# Editing a minibinder against a DUF3081 domain-containing protein

The target, a DUF3081 domain-containing protein: MKNELDAKLLLKVFDLIYQKGEDFEDGKLYQGITAFSDIDGYTIYLKGNGVLLRFGFHNTYHLDYEHSKLKDVFMSKLESLVKEVD

The starting binder: SQYAKDKELYKNIVLALTRIREGIVEYGEAKSAKASKKAINDILNKIAGLQKELDKLYKAARKSPKLKAMGKSGEKFMKRVKALLDAIDAAN

Predicted complex (target, then binder):
Amino acid sequence: MKNELDAKLLLKVFDLIYQKGEDFEDGKLYQGITAFSDIDGYTIYLKGNGVLLRFGFHNTYHLDYEHSKLKDVFMSKLESLVKEVD
Amino acid sequence: SQYAKDKELYKNIVLALTRIREGIVEYGEAKSAKASKKAINDILNKIAGLQKELDKLYKAARKSPKLKAMGKSGEKFMKRVKALLDAIDAAN
């Protein structure tokens, strides 16, 4: 199954990074993952390891990456962070 | 400073939006799983509280030259959240 991380888990990771992260540009950085949003606050992003995740309208996400190995590492990192969310 | 106040307001708006979106997903999952009435109502109460908080934040954003547009965009989202909550109340 391609959708290992669903919309709820991605939103929880974003919240975690925004709470625990350091200020970085117009967003937050936590454990190598940057979380930020568009100016209107609707579209949110997670970035790291050469991967950009865009979580937009309809609670669907898109990944931008050059190689599938980078995506795999990135998704594994998000899964690890999701376990810190209680 | 005004810069620091705008940055904090922006952060709080993004967090509140994210948490409402999370609550809406949780509501849909709870309905599909036929969760208890109490569990569903707890989720709805969380969304309603966040809606009230976000409304206050958007009102403050409309007073900021840098965040004014964010406040207008948020009104559209807040109408969708209210419509959802009203539809749920009508079904009960």

All structures and binding effects here are computed, not measured.

## Round 1: L15->R + E29->D

What does L15->R + E29->D do to the starting binder? Predicted binding is weaker. Before these helix 1 edits, L15 rests against target Y18 and E29 forms a salt bridge with target K8. The variant cannot be placed reliably, and neither edit can be blamed alone. The start remains the template, the best design so far.

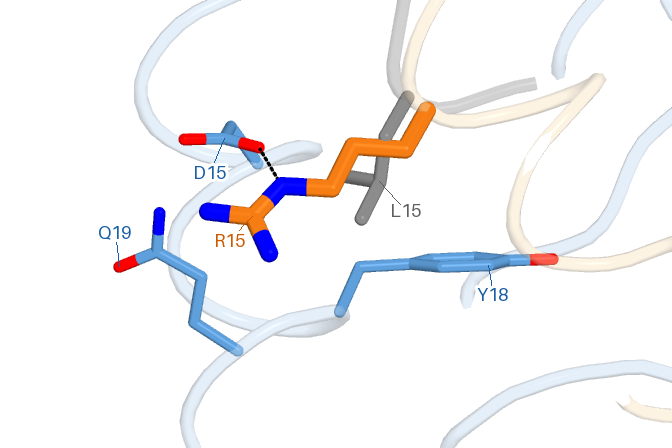
L15->R near target D15, Y18 and Q19, with the old side chain gray, the new one orange and target residues blue. Throughout, dashed lines are the polar contacts of just the one model drawn; the discussion ignores those that don't recur across predictions.

## Round 2: S73->A

Does the loop edit S73->A matter? It is predicted to be tolerated, without gain. Serine only grazes target D40, while alanine sits against it. Binder R19 meanwhile stops packing against target D15. The template stays.

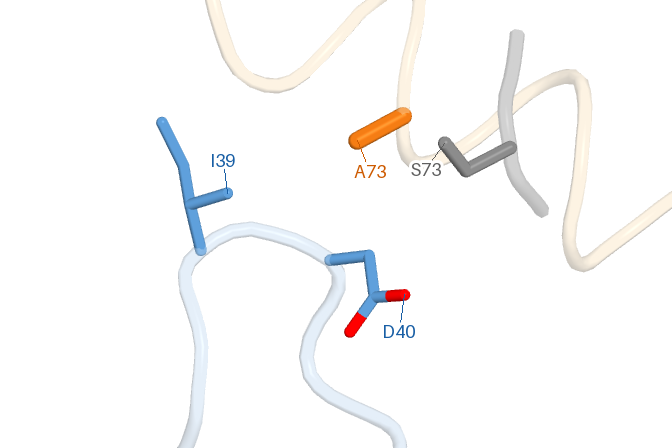
S73->A beside target I39 and D40.

## Round 3: R19->G + R80->K

How does R19->G + R80->K fare? It scores level with the template and is set aside. Glycine in helix 1 gives up packing and a salt bridge with target D15, which gains a possibly compensating hydrogen bond from binder T18. In helix 4, either side chain at 80 merely brushes target F57.

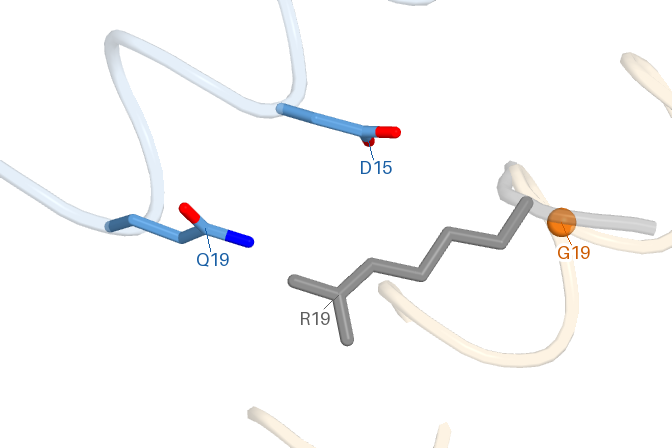
R19->G with target D15 and Q19.

## Round 4: T18->L

What comes of T18->L in helix 1? Predicted binding hardly changes, so T18 stays. Leucine keeps threonine's contacts with target L11 and F14 and reaches target D15. The larger side chain appears to fit, with mixed gains and losses elsewhere.

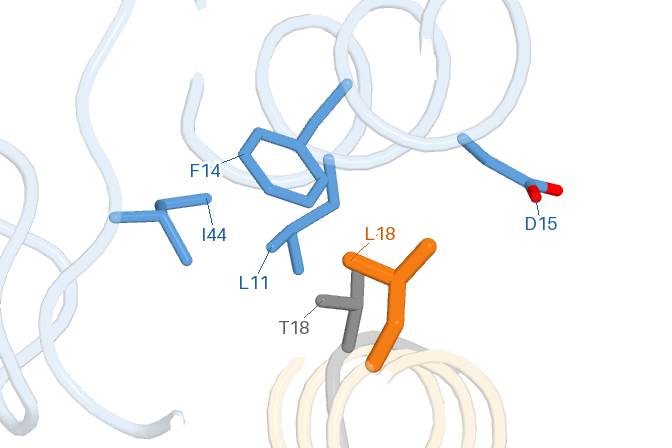
T18->L among target L11, F14, D15 and I44.

## Round 5: D89->E

Does D89->E shift the ranking? It ranks about the same and is not kept. Neither acid at this helix 4 position makes a lasting contact with the target.

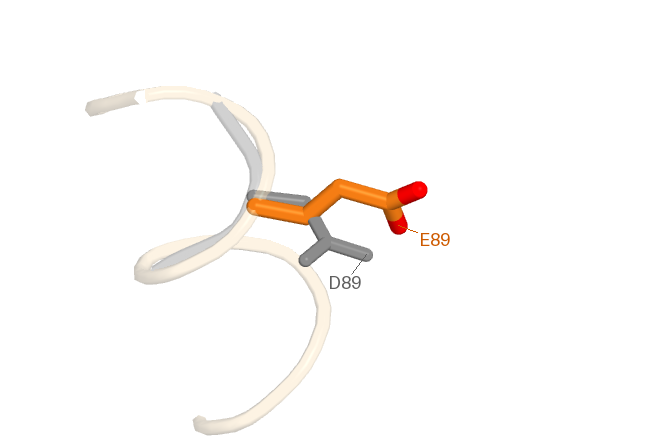
D89->E, with the old binder overlaid on the new pose and no target residue near enough to draw.

## Round 6: L17->Q

What happens with L17->Q in helix 1? Predicted binding is much stronger, and this becomes the template. Leucine presses against target G41 and Y42, whereas glutamine only skims target S37, D40 and G41.

A flexible polar side chain may suit this acidic target loop, but such light contacts hardly explain so large a gain. The binder may also settle differently: its Y10 trades hydrogen bonds to target S37 and D38 for one to the target D26 backbone, while its V25 and L84 reach target N59 and F57, respectively.

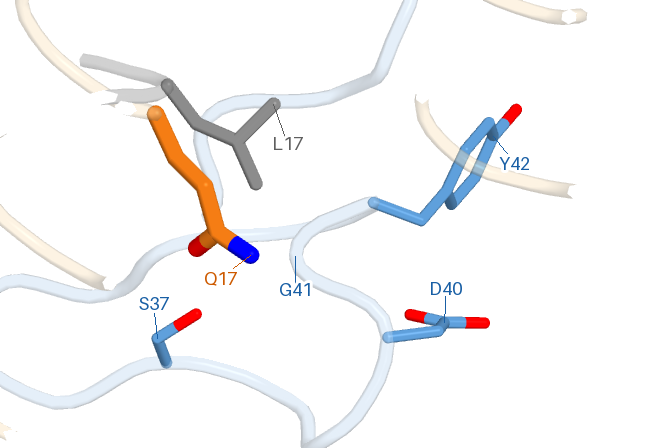
L17->Q near target S37, D40, G41 and Y42.

## Round 7: L15->R

How does L15->R do alone? It scores far below the template. Leucine lies against target D15, Y18 and Q19. Arginine adds a salt bridge to target D15 but leaves Y18, and binder E22 loses target K12. The new charge pair seems a poor substitute for nonpolar contact with the aromatic ring.

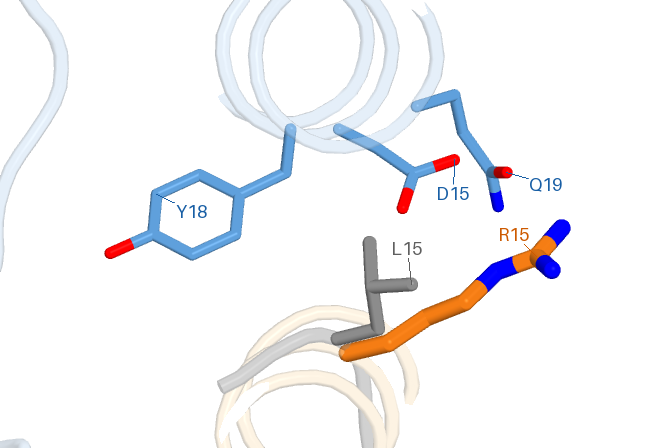
L15->R beside target D15, Y18 and Q19.

## Round 8: Q17->N

What if Q17->N shortens the side chain by one carbon? The edit is predicted to be very damaging. Unlike the lightly touching glutamine, asparagine packs against target G41 and Y42 and hydrogen-bonds to that glycine's backbone. Binder E22 again loses target K12. Leucine pressed on the same loop residues, so close contact with them from this position may be unfavorable.

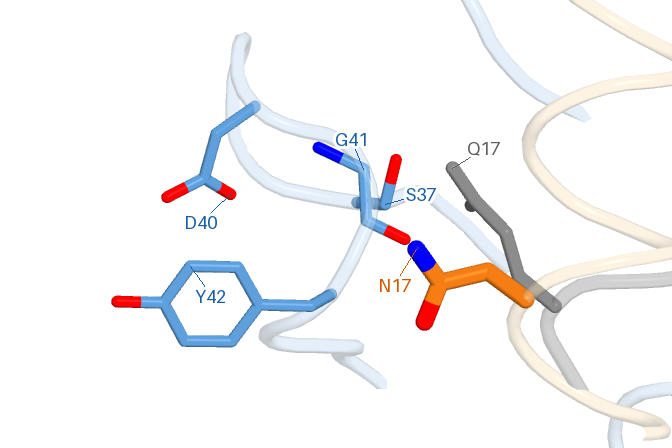
Q17->N with target S37, D40, G41 and Y42.

## Round 9: V25->E

Where does V25->E in helix 1 rank? It ranks far worse than the template. Valine touches target K8 and N59; glutamate touches target A7 and K8 without forming a salt bridge. Binder E22 also parts from target K12. One possible cause is crowding of negative charge, since the new acid sits between binder E22 and E29.

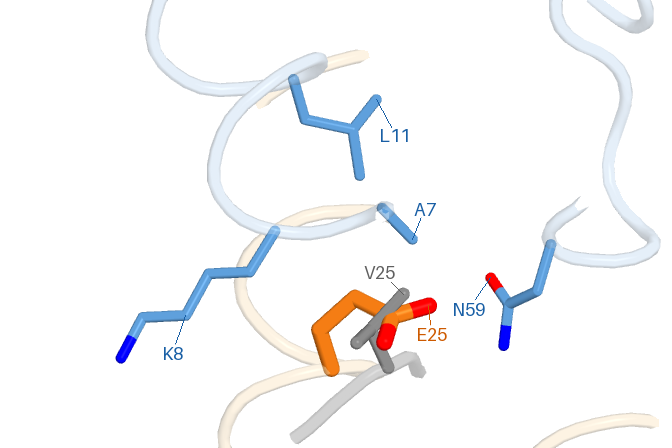
V25->E near target A7, K8, L11 and N59.

## Round 10: R21->Q

What follows from R21->Q in helix 1? By the model, the variant is less likely to bind. Arginine hydrogen-bonds to the backbone of target G41, Y42 and G56. Glutamine retains the packing against target L11 and F57 but bonds only to target G41, probably lacking the reach and donor groups to span the site.

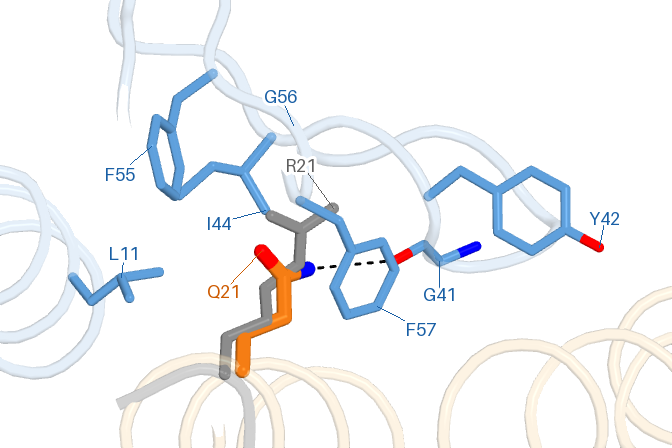
R21->Q with target residues including L11, G41, Y42, G56 and F57.

## Round 11: E22->I

How does E22->I in helix 1 compare? It is predicted to be advantageous and joins Q17 in the template. Glutamate forms a salt bridge with target K12; isoleucine gives that up and packs against target L11 and K12. Binder T18 also gains contact with target D15.

Covering leucine and the hydrocarbon stem of lysine may be worth more than an exposed charge pair. This also cautions against blaming earlier setbacks solely on losing that bridge.

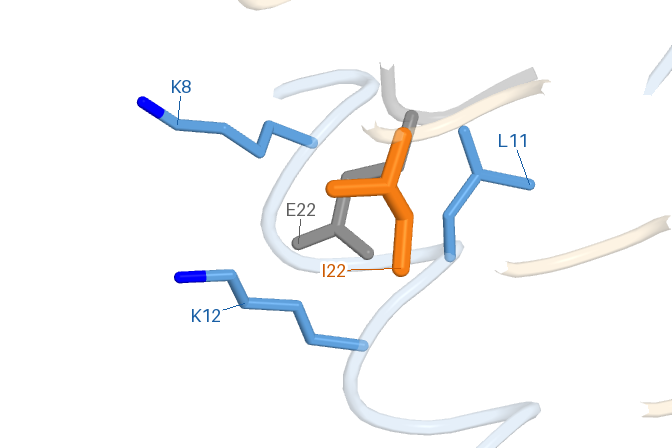
E22->I beside target K8, L11 and K12.

## Round 12: R19->K + R21->S

What is the effect of R19->K + R21->S? Predicted binding is much weaker. Lysine preserves the salt bridge to target D15, though not the packing. Serine reaches only target L11, losing arginine's backbone hydrogen bonds and its contacts with target F55 and F57. Round 10 makes position 21 the likelier cause, but these edits are not tested separately.

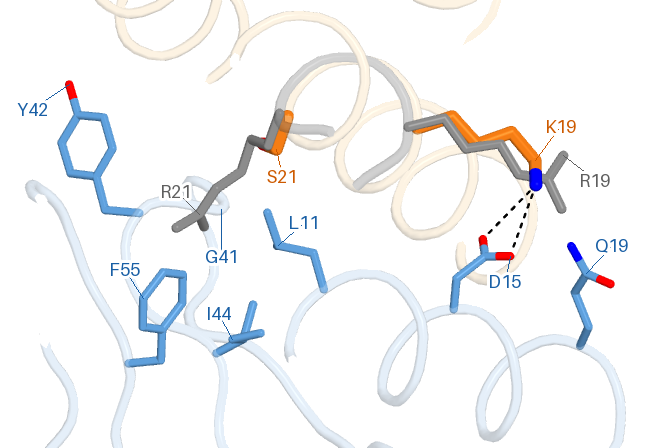
R19->K + R21->S with target residues including L11, D15, G41, Y42 and F55.

## Round 13: V25->E

What does V25->E do on the current template? This time it is predicted to be tolerated, ranking about level, and V25 stays. Glutamate adds target A7 to valine's contact with target K8, while binder K76 gains a salt bridge to target D40. Only E22->I separates this variant from that of round 9, which fits the idea that neighboring acids were the problem.

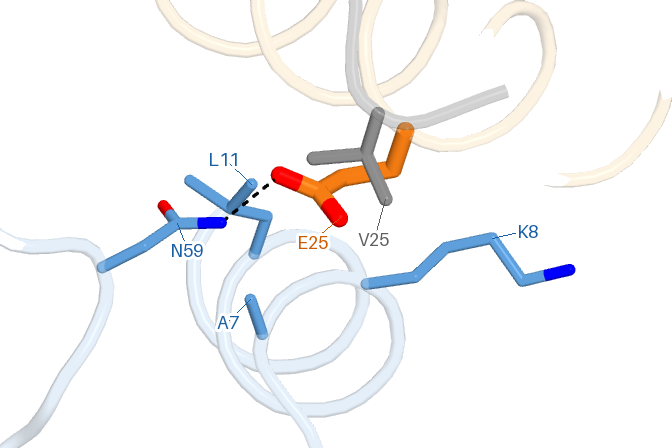
V25->E with target A7, K8, L11 and N59.

## Round 14: R21->M

How does R21->M score? It falls below the template. Methionine still lies against target L11 and F57, but loses target F55 and cannot donate arginine's hydrogen bonds to the target backbone. Binder R80 also loses its hydrogen bond to target Y42. A long nonpolar side chain appears insufficient here.

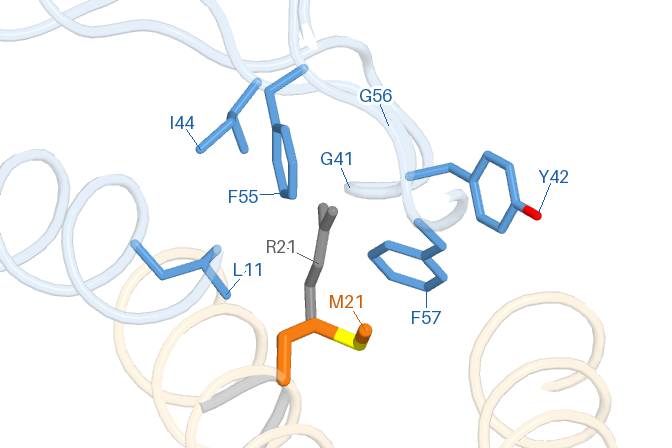
R21->M with target residues including L11, G41, Y42, F55, G56 and F57.

## Round 15: K72->I + L84->E

What results from K72->I + L84->E? The model rates the pair more likely to bind, and both enter the template. In the binder's loop, K72 has no stable target partner, whereas isoleucine meets target I39. In helix 4, glutamate touches target F57 just as leucine does. Binder K11 gains a hydrogen bond to the target Q19 backbone, while some other contacts lapse. The new nonpolar contact plausibly helps, but neither edit can take sole credit.

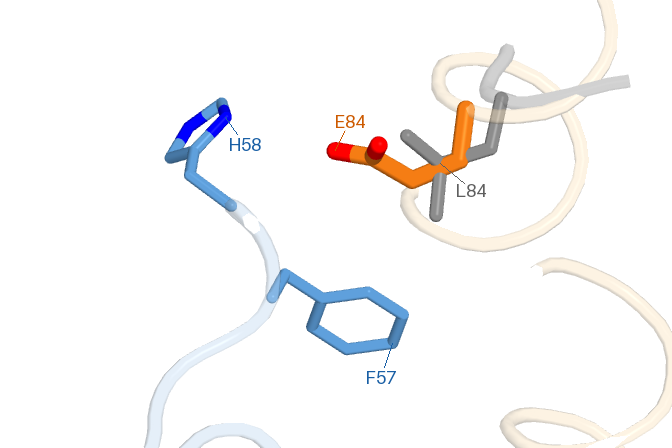
L84->E beside target F57 and H58.

## Round 16: R19->P

What does R19->P bring? It ranks worse than the template. Proline loses arginine's packing and salt bridge with target D15, and binder T18 leaves target F14. Glycine gave up the same R19 contacts in round 3's tolerated pair, so distortion of helix 1 by proline is the likelier explanation.

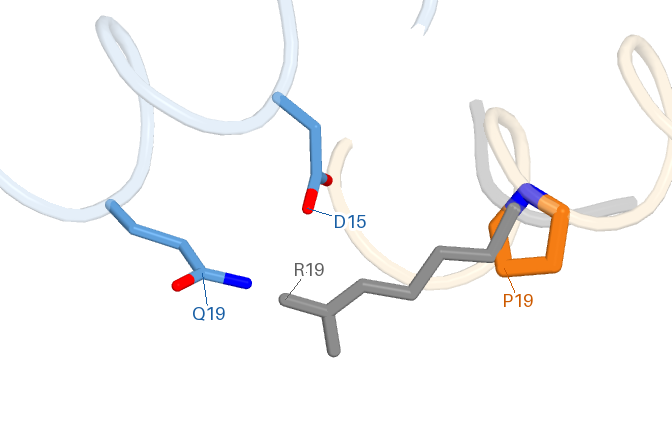
R19->P near target D15 and Q19.

## The final template

The best design comes from round 15. It carries L17->Q + E22->I + K72->I + L84->E and ranks far above the start, with a confidently predicted interface.

Its sequence: SQYAKDKELYKNIVLAQTRIRIGIVEYGEAKSAKASKKAINDILNKIAGLQKELDKLYKAARKSPKLKAMGISGEKFMKRVKAELDAIDAAN

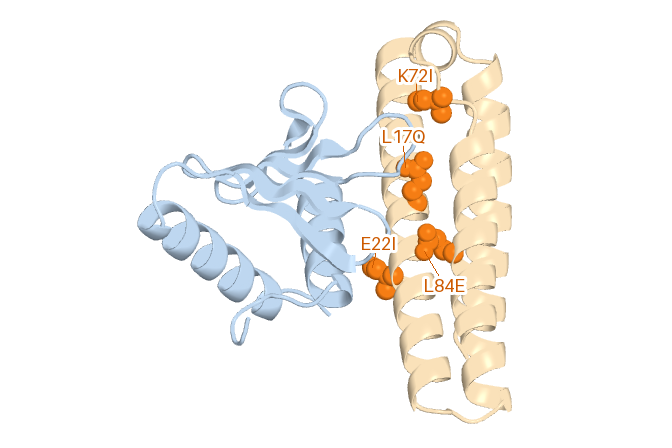
The final complex, with the target pale blue, the binder pale orange and side chains that differ from the start as orange spheres.

## What this target wants

The predictions favor an interface carried by binder helix 1. Its V14, L15, T18 and I22 cover the target helix around L11, F14 and Y18, with nonpolar side chains preferred at binder positions 15 and 22. Arginine at 21, bonding to the backbone of target G41, Y42 and G56, outranks every replacement tried. At binder position 17, glutamine is strongly favored over leucine and asparagine.

Around this core, binder K7, R19 and E29 pair with target D23, D15 and K8, respectively, although the R19 bridge appears dispensable. Nonpolar binder M70 and I72 cover target I39, while binder F77, R80 and E84 gather around target F57.

In the binder, the predictions argue against arginine at 15, proline at 19, shorter side chains at 21, and glutamate at 25 while 22 is also glutamate. An added salt bridge or hydrogen bond does not by itself mean stronger predicted binding.